The target is fumarase D from Erwiniaceae, possibly a single domain of it.

Target sequence: MKKEDFDDNEITGDWLSLESSFMVGDICFRMMARGEAPLRAALTSTLKEALAKEQNPAGPGALSLQLAIKQLETGPANGA

Starting nanobody, numbered sequentially along the chain: EVQLVESGGGLVQAGGSLRLSCVASGIGASADYMAWYRQPPGNERDWVATIMILSTYYADSVKGRFTVSRDNAKNTLYLQMNSLEPEDTATYYCWDYLGGIWGQGTLVTVSS

This is the structural model for those sequences.
Amino acid sequence: MKKEDFDDNEITGDWLSLESSFMVGDICFRMMARGEAPLRAALTSTLKEALAKEQNPAGPGALSLQLAIKQLETGPANGA
Amino acid sequence: EVQLVESGGGLVQAGGSLRLSCVASGIGASADYMAWYRQPPGNERDWVATIMILSTYYADSVKGRFTVSRDNAKNTLYLQMNSLEPEDTATYYCWDYLGGIWGQGTLVTVSS
Repeated sequence: MKKEDFDDNEITGDWLSLESSFMVGDICFRMMARGEAPLRAALTSTLKEALAKEQNPAGPGALSLQLAIKQLETGPANGA
Repeated sequence: EVQLVESGGGLVQAGGSLRLSCVASGIGASADYMAWYRQPPGNERDWVATIMILSTYYADSVKGRFTVSRDNAKNTLYLQMNSLEPEDTATYYCWDYLGGIWGQGTLVTVSS
């Protein structure tokens, strides 16, 4: 998939899904760098806290956070 | 914890250019999911630009004039501002999406 097929402000499902996956990976690395276990509940809580502080809720960052949270919440039971 | 420090603001004449920097520091710091916002005097913070791993996004009011970029080796976010107008006068803040934190801001004043 080539970037030139998108408007600068156009958000598509393919890009949003990839960005959300990378976002979860980045949070995992940040938690591990701090000596924290990146359990699903901790990942979800961290992303929800970040989303709650977002001042552009229709923007690409907020949409990526929302999708990452949804994916974490709809998987198998967290840390059970 | 991540800390953000903006720099590069100043006084510039309309039509001029400035480059802002935001250095992310601390354990786990990255510049992968960041944004620039600005707060004009007496107004709310307005979104300016977002940079992610695969994509960048701009507010319509700055599209074509501003460019966001990063240097991952330095955990630094940049905002290149060209063709500046008096309406661009504001305190510019960087934002770390994953940390949910703001920098302290850097003031840009554009005179006519």

Every structure and binding change described here comes from computation, not from experiment.

## Candidate 1

What do L54F in CDR2 and G99A in CDR3 do to the starting nanobody?

Prediction: Affinity increases, and this becomes the parent sequence. Like leucine, Phe54 lies against target Trp15, Leu18, Glu19 and Phe22, a largely hydrophobic patch that may suit a ring. Ala99 only grazes the target, though either mutation could contribute.

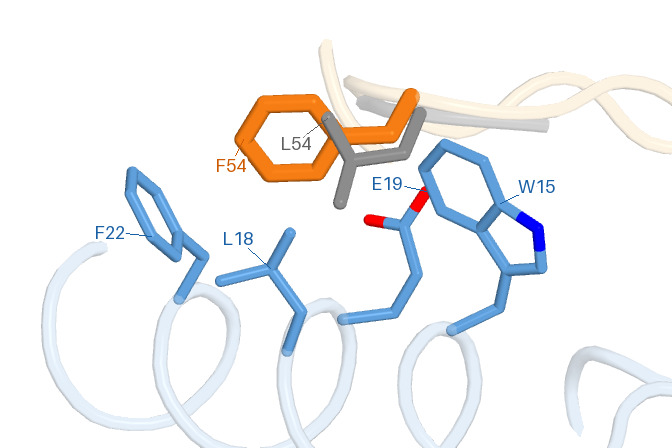
L54F beside target Trp15, Leu18, Glu19 and Phe22, with the old side chain gray, the new one orange and the target's residues blue. These views use one predicted model apiece and draw its polar contacts as dashes; the text follows the consensus of the predictions, so the two can differ.

## Candidate 2

What about F54R with G100N?

Prediction: Binding is much weaker, with no reliable docked structure. Arginine puts a charge where Phe54 met hydrophobic side chains, and asparagine may disturb the backbone hydrogen bond from Gly100 to target Lys53.

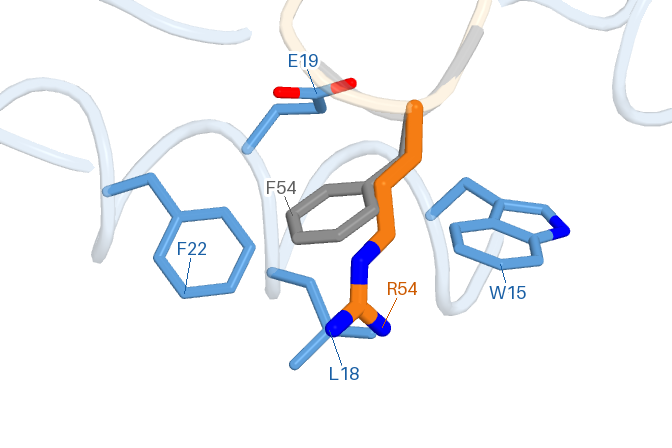
F54R with target Trp15, Leu18, Glu19 and Phe22.

## Candidate 3

How does S30R in CDR1 fare with F54I?

Prediction: It scores below the parent sequence. The new arginine replaces serine's hydrogen bond to target Asp26 with a salt bridge, but Ile54 no longer reaches target Phe22, which may cost more.

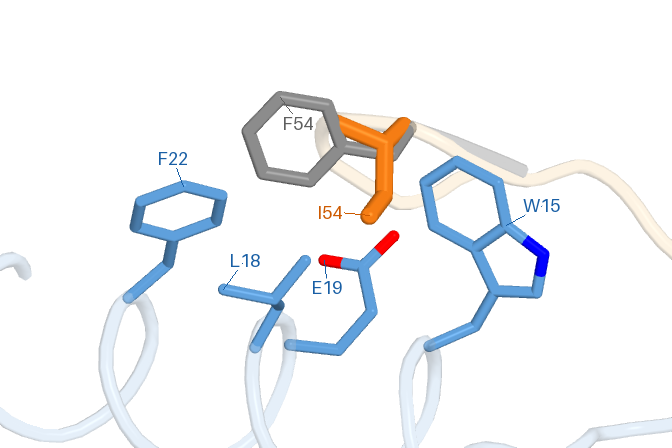
F54I with target Trp15, Leu18, Glu19 and Phe22.

## Candidate 4

What follows from Y97D, L98I and G100I in CDR3?

Prediction: Affinity decreases sharply, and no dependable pose emerges. Tyr97 had rested on target Glu54 and Gly61, and Leu98 on target Met23, Asp26, Ile27 and Arg30. Aspartate near that glutamate may be repelled, while two β-branched isoleucines could distort the loop.

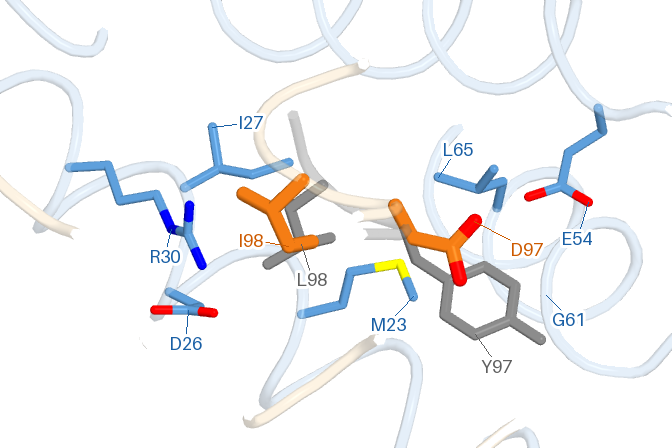
L98I and Y97D with target Met23, Asp26, Ile27, Arg30, Glu54 and Gly61.

## Candidate 5

What is the effect of M52Y and A99N?

Prediction: The pair is very harmful, leaving the binding pose uncertain. Met52 in CDR2 had fitted among target Ile11, Glu19 and Pro60, where a rigid ring may lack room. Ala99 had little contact to lose.

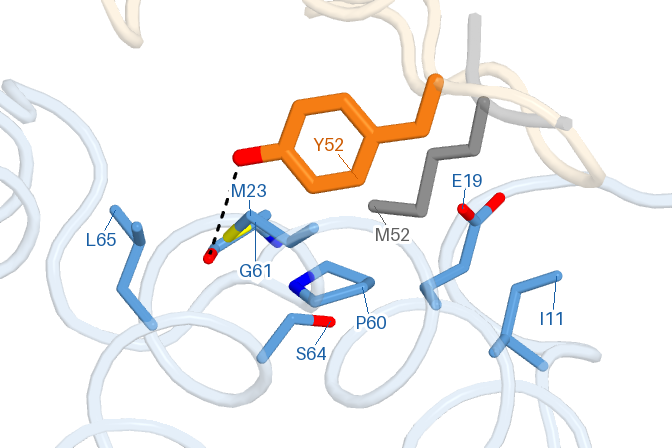
M52Y with target Ile11, Glu19 and Pro60.

## Candidate 6

How do S30Y, D32N and Y57F perform together?

Prediction: They come out ahead and form the new parent sequence. Tyr30 trades serine's side-chain hydrogen bonding for packing against target Phe29 and Arg30. Asn32 hydrogen-bonds to target Asp26, where aspartate probably met repulsion. Phe57 keeps target Pro60 and exchanges target Asp8, Asn9 and Ile11 for Trp15. Their separate contributions are unknown.

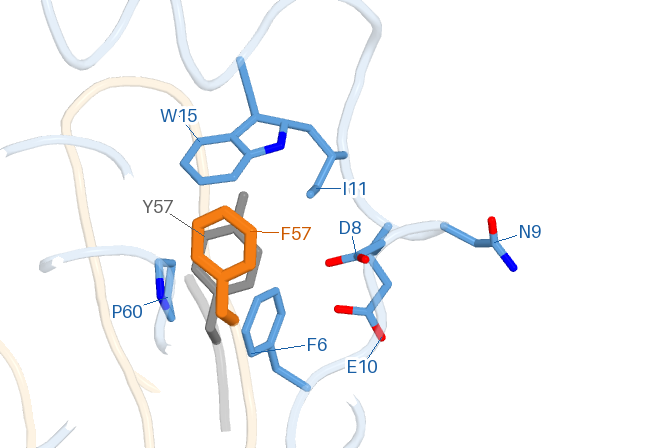
Y57F with target Asp8, Asn9, Ile11, Trp15 and Pro60.

## Candidate 7

What happens with I27T and Y33R in CDR1?

Prediction: Affinity falls steeply. Tyr33 had covered target Glu19, Phe22, Met23 and Asp26, hydrogen-bonding to the glutamate. Arg33 forms a salt bridge with target Asp26 but gives up that bond and most of the packing, seemingly a poor trade. Thr27 also retreats from target Ala33.

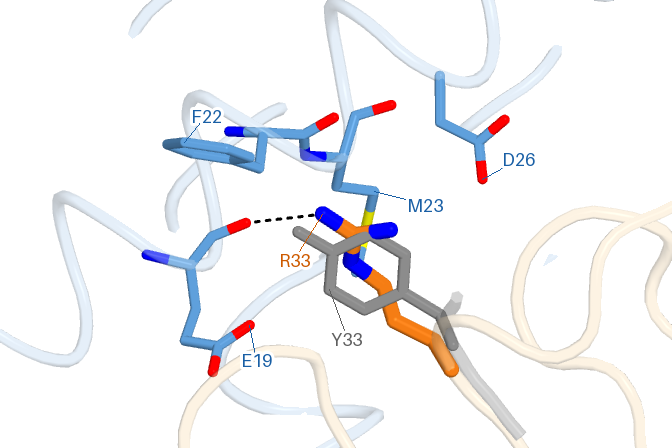
Y33R with target Glu19, Phe22, Met23 and Asp26.

## Candidate 8

Where do F54Y, S55L and L98T leave the design?

Prediction: Far behind the parent sequence. Tyr54 keeps the ring's contacts, and Thr98 adds hydrogen bonds to target Asp26 and Arg30. Leu55 gains hydrophobic neighbors but loses serine's side-chain bond to target Glu19. That loss, or polarity beside target Met23 at binder position 98, may be responsible.

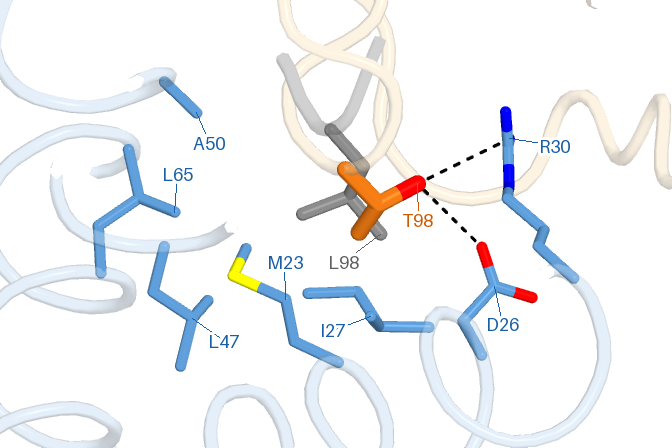
L98T with target Met23, Asp26, Ile27 and Arg30.

## Candidate 9

What do Y30K and F57M bring?

Prediction: Much weaker binding. Lys30 moves from target Phe29 and Arg30 to Asp26, while Met57 leaves target Trp15 for Phe6, Asn9 and Ile11. Both flexible chains give up an aromatic partner, which may explain the decline.

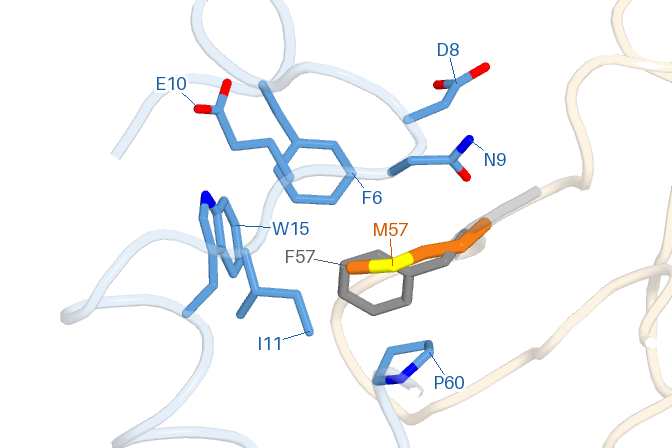
F57M with target Phe6, Asn9, Ile11, Trp15 and Pro60.

## Candidate 10

How does the combination I53D, Y97R and A99M score?

Prediction: Far below the parent sequence. Arg97 turns packing on target Glu54 into a salt bridge, and Met99 stays peripheral. Asp53, however, sits near target Glu19 and Asp26, where repulsion is likely. Binder Tyr33 also loses its side-chain hold on target Glu19 and Phe22.

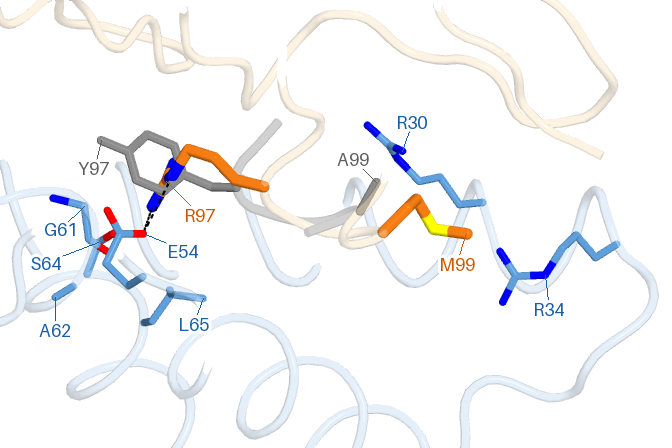
Y97R and A99M with target Arg30, Arg34, Glu54 and Gly61.

## Candidate 11

What comes of Y33F with L98K?

Prediction: Affinity decreases greatly. Phe33 packs as tyrosine did but, lacking the hydroxyl, loses the hydrogen bonds to target Glu19 and Met23. Lys98 pairs with target Asp26 while leaving target Met23 and Arg30. Either loss could matter.

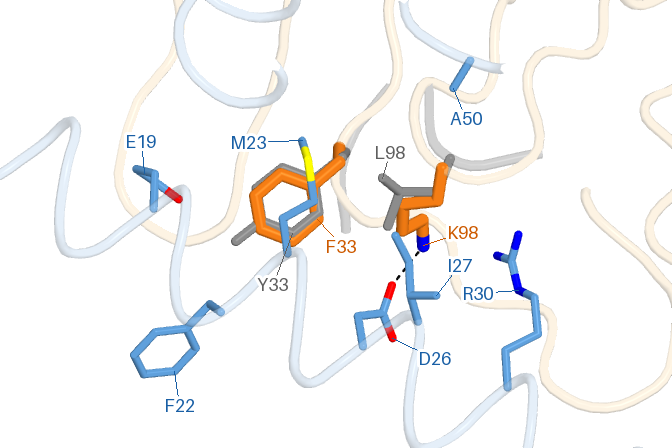
L98K and Y33F with target Glu19, Phe22, Met23, Asp26 and Arg30.

## Candidate 12

What if Y30H, Y33H and L98W are combined?

Prediction: The set is strongly harmful. Trp98 reaches further than leucine, to target Leu47, Ala50 and Leu65. But His30 leaves target Phe29, and His33 leaves target Glu19 and Phe22. New histidine hydrogen bonds to target Asp26 and Glu54 apparently do not compensate.

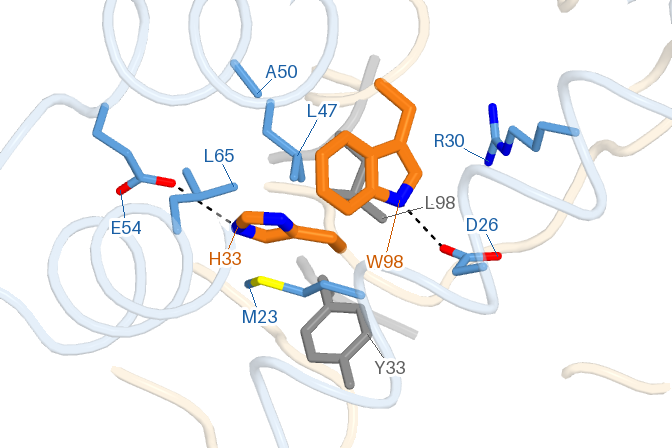
L98W and Y33H with target Met23, Leu47, Ala50, Glu54 and Leu65.

## Candidate 13

How do S55V, Y58N and D96L affect the complex?

Prediction: Binding is far weaker. Val55 touches target Trp15 but cannot make serine's side-chain bond to target Glu19. Leu96 forfeits the salt bridge to target Arg30, and position 58 makes no lasting contact either way. The lost polar pairings are the likely cause.

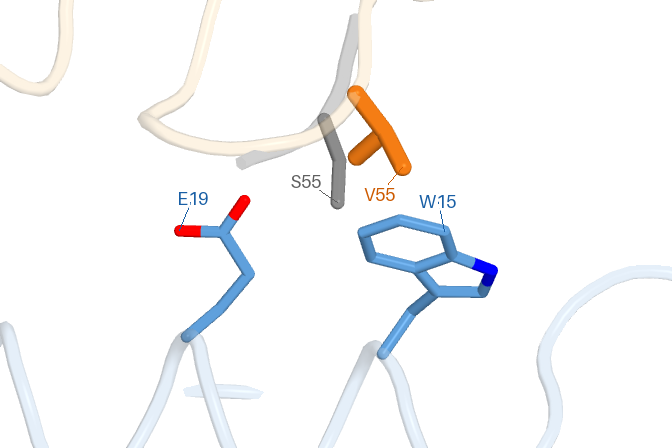
S55V with target Trp15 and Glu19.

## Candidate 14

What is the result of G28K, Y30F and I53T?

Prediction: The candidate falls behind. Lys28 gains contact with target Ala33, but binder Ile27 loses it. Phe30 slips off target Phe29, and the smaller Thr53 no longer meets target Phe22, so thinner hydrophobic packing may be the reason.

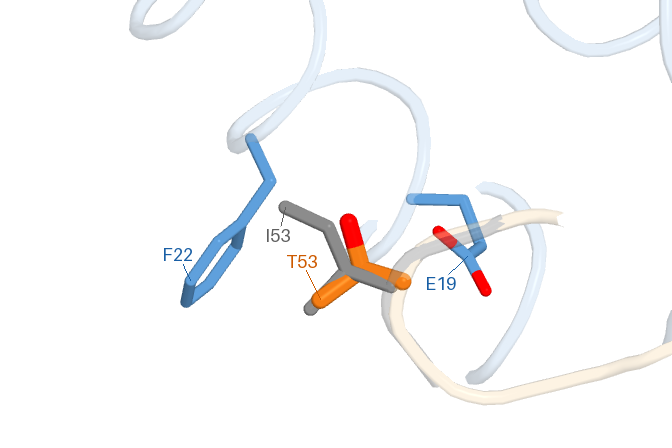
I53T with target Glu19 and Phe22.

## Candidate 15

What do Y33N and F57V change?

Prediction: Affinity decreases. Asn33 hydrogen-bonds to target Asp26 but drops target Glu19 and Phe22, while Val57 keeps target Pro60 without Trp15. Both side chains are probably too short to replace the rings.

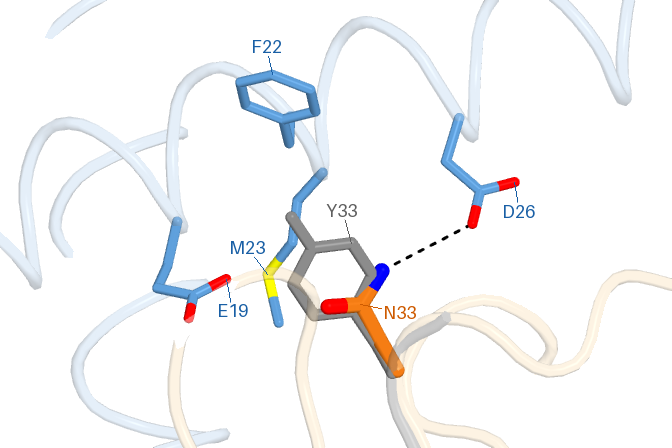
Y33N with target Glu19, Phe22, Met23 and Asp26.

## Candidate 16

How does CDR1 respond to I27L, Y30F and N32S?

Prediction: Binding is essentially unchanged, and the parent sequence stays. Leu27 extends from target Ala33 to Arg34, while Ser32 loses the bond to target Asp26. Here Phe30 retains tyrosine's contacts with target Phe29 and Arg30, suggesting that the hydroxyl is dispensable.

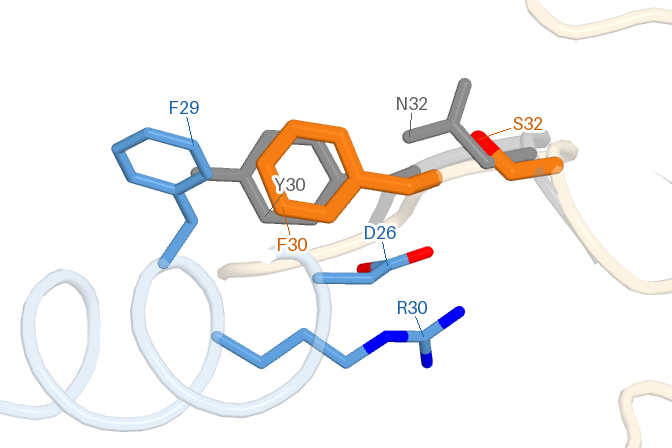
Y30F and N32S with target Asp26, Phe29 and Arg30.

## Candidate 17

What do T56R and G100P do?

Prediction: Affinity increases greatly, making this the parent sequence. Gly100 only brushed target Lys53, whereas proline rests on target Ala50 and may stiffen CDR3. Neither threonine nor arginine at position 56 holds a steady contact. The contacts alone hardly explain so large a gain, and neither mutation is tested separately.

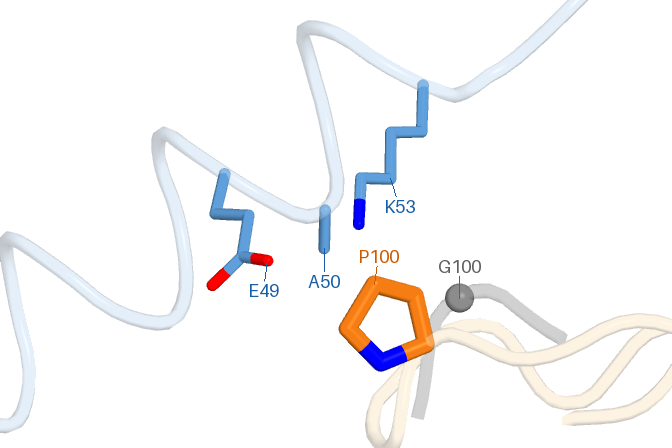
G100P with target Glu49, Ala50 and Lys53.

## Candidate 18

How do Y30S and M52G compare with the parent sequence?

Prediction: They score far below it. Ser30 recovers its hydrogen bonds to target Asp26 and Arg30 but leaves target Phe29. Gly52 removes methionine's packing against target Trp15, Glu19 and Pro60, probably opening a cavity.

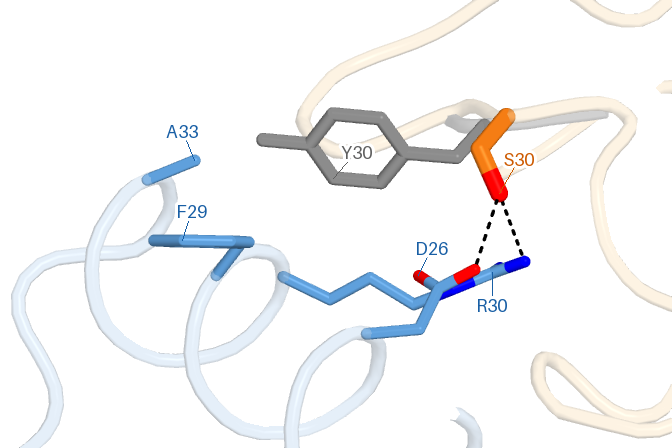
Y30S with target Asp26, Phe29, Arg30 and Ala33.

## What does this target want from a binder?

Candidate 17 is the best overall, with predicted binding far stronger than the starting nanobody's. It carries S30Y, D32N, L54F, T56R, Y57F, G99A and G100P.

Final sequence: EVQLVESGGGLVQAGGSLRLSCVASGIGAYANYMAWYRQPPGNERDWVATIMIFSRFYADSVKGRFTVSRDNAKNTLYLQMNSLEPEDTATYYCWDYLAPIWGQGTLVTVSS

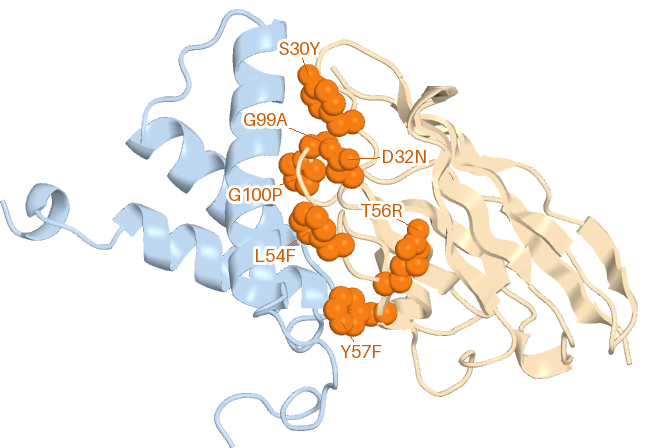
The final complex, with the target pale blue, the binder pale orange and side chains that differ from the start as orange spheres.

Mutations come in groups, so individual preferences are inferences. The predictions favor hydrophobic cover from binder Met52, Ile53, Phe54 and Phe57 over target Trp15, Leu18, Phe22 and Pro60. They also favor a tyrosine or phenylalanine ring at binder position 30 against target Phe29, Leu98 against target Met23, and Pro100 beside target Ala50, accompanied by Arg56.

The favored polar contacts join binder Tyr33 and Ser55 to target Glu19, and binder Asp96 to target Arg30. A neutral residue at binder position 32 appears to suit target Asp26. Binder Tyr37 and Trp95, never mutated, hydrogen-bond to target Glu54, and binder Tyr97 packs beside it.

The predictions argue against acidic side chains near target Glu19, Asp26 or Glu54, against replacing Tyr33, and against trading hydrophobic packing for a new salt bridge.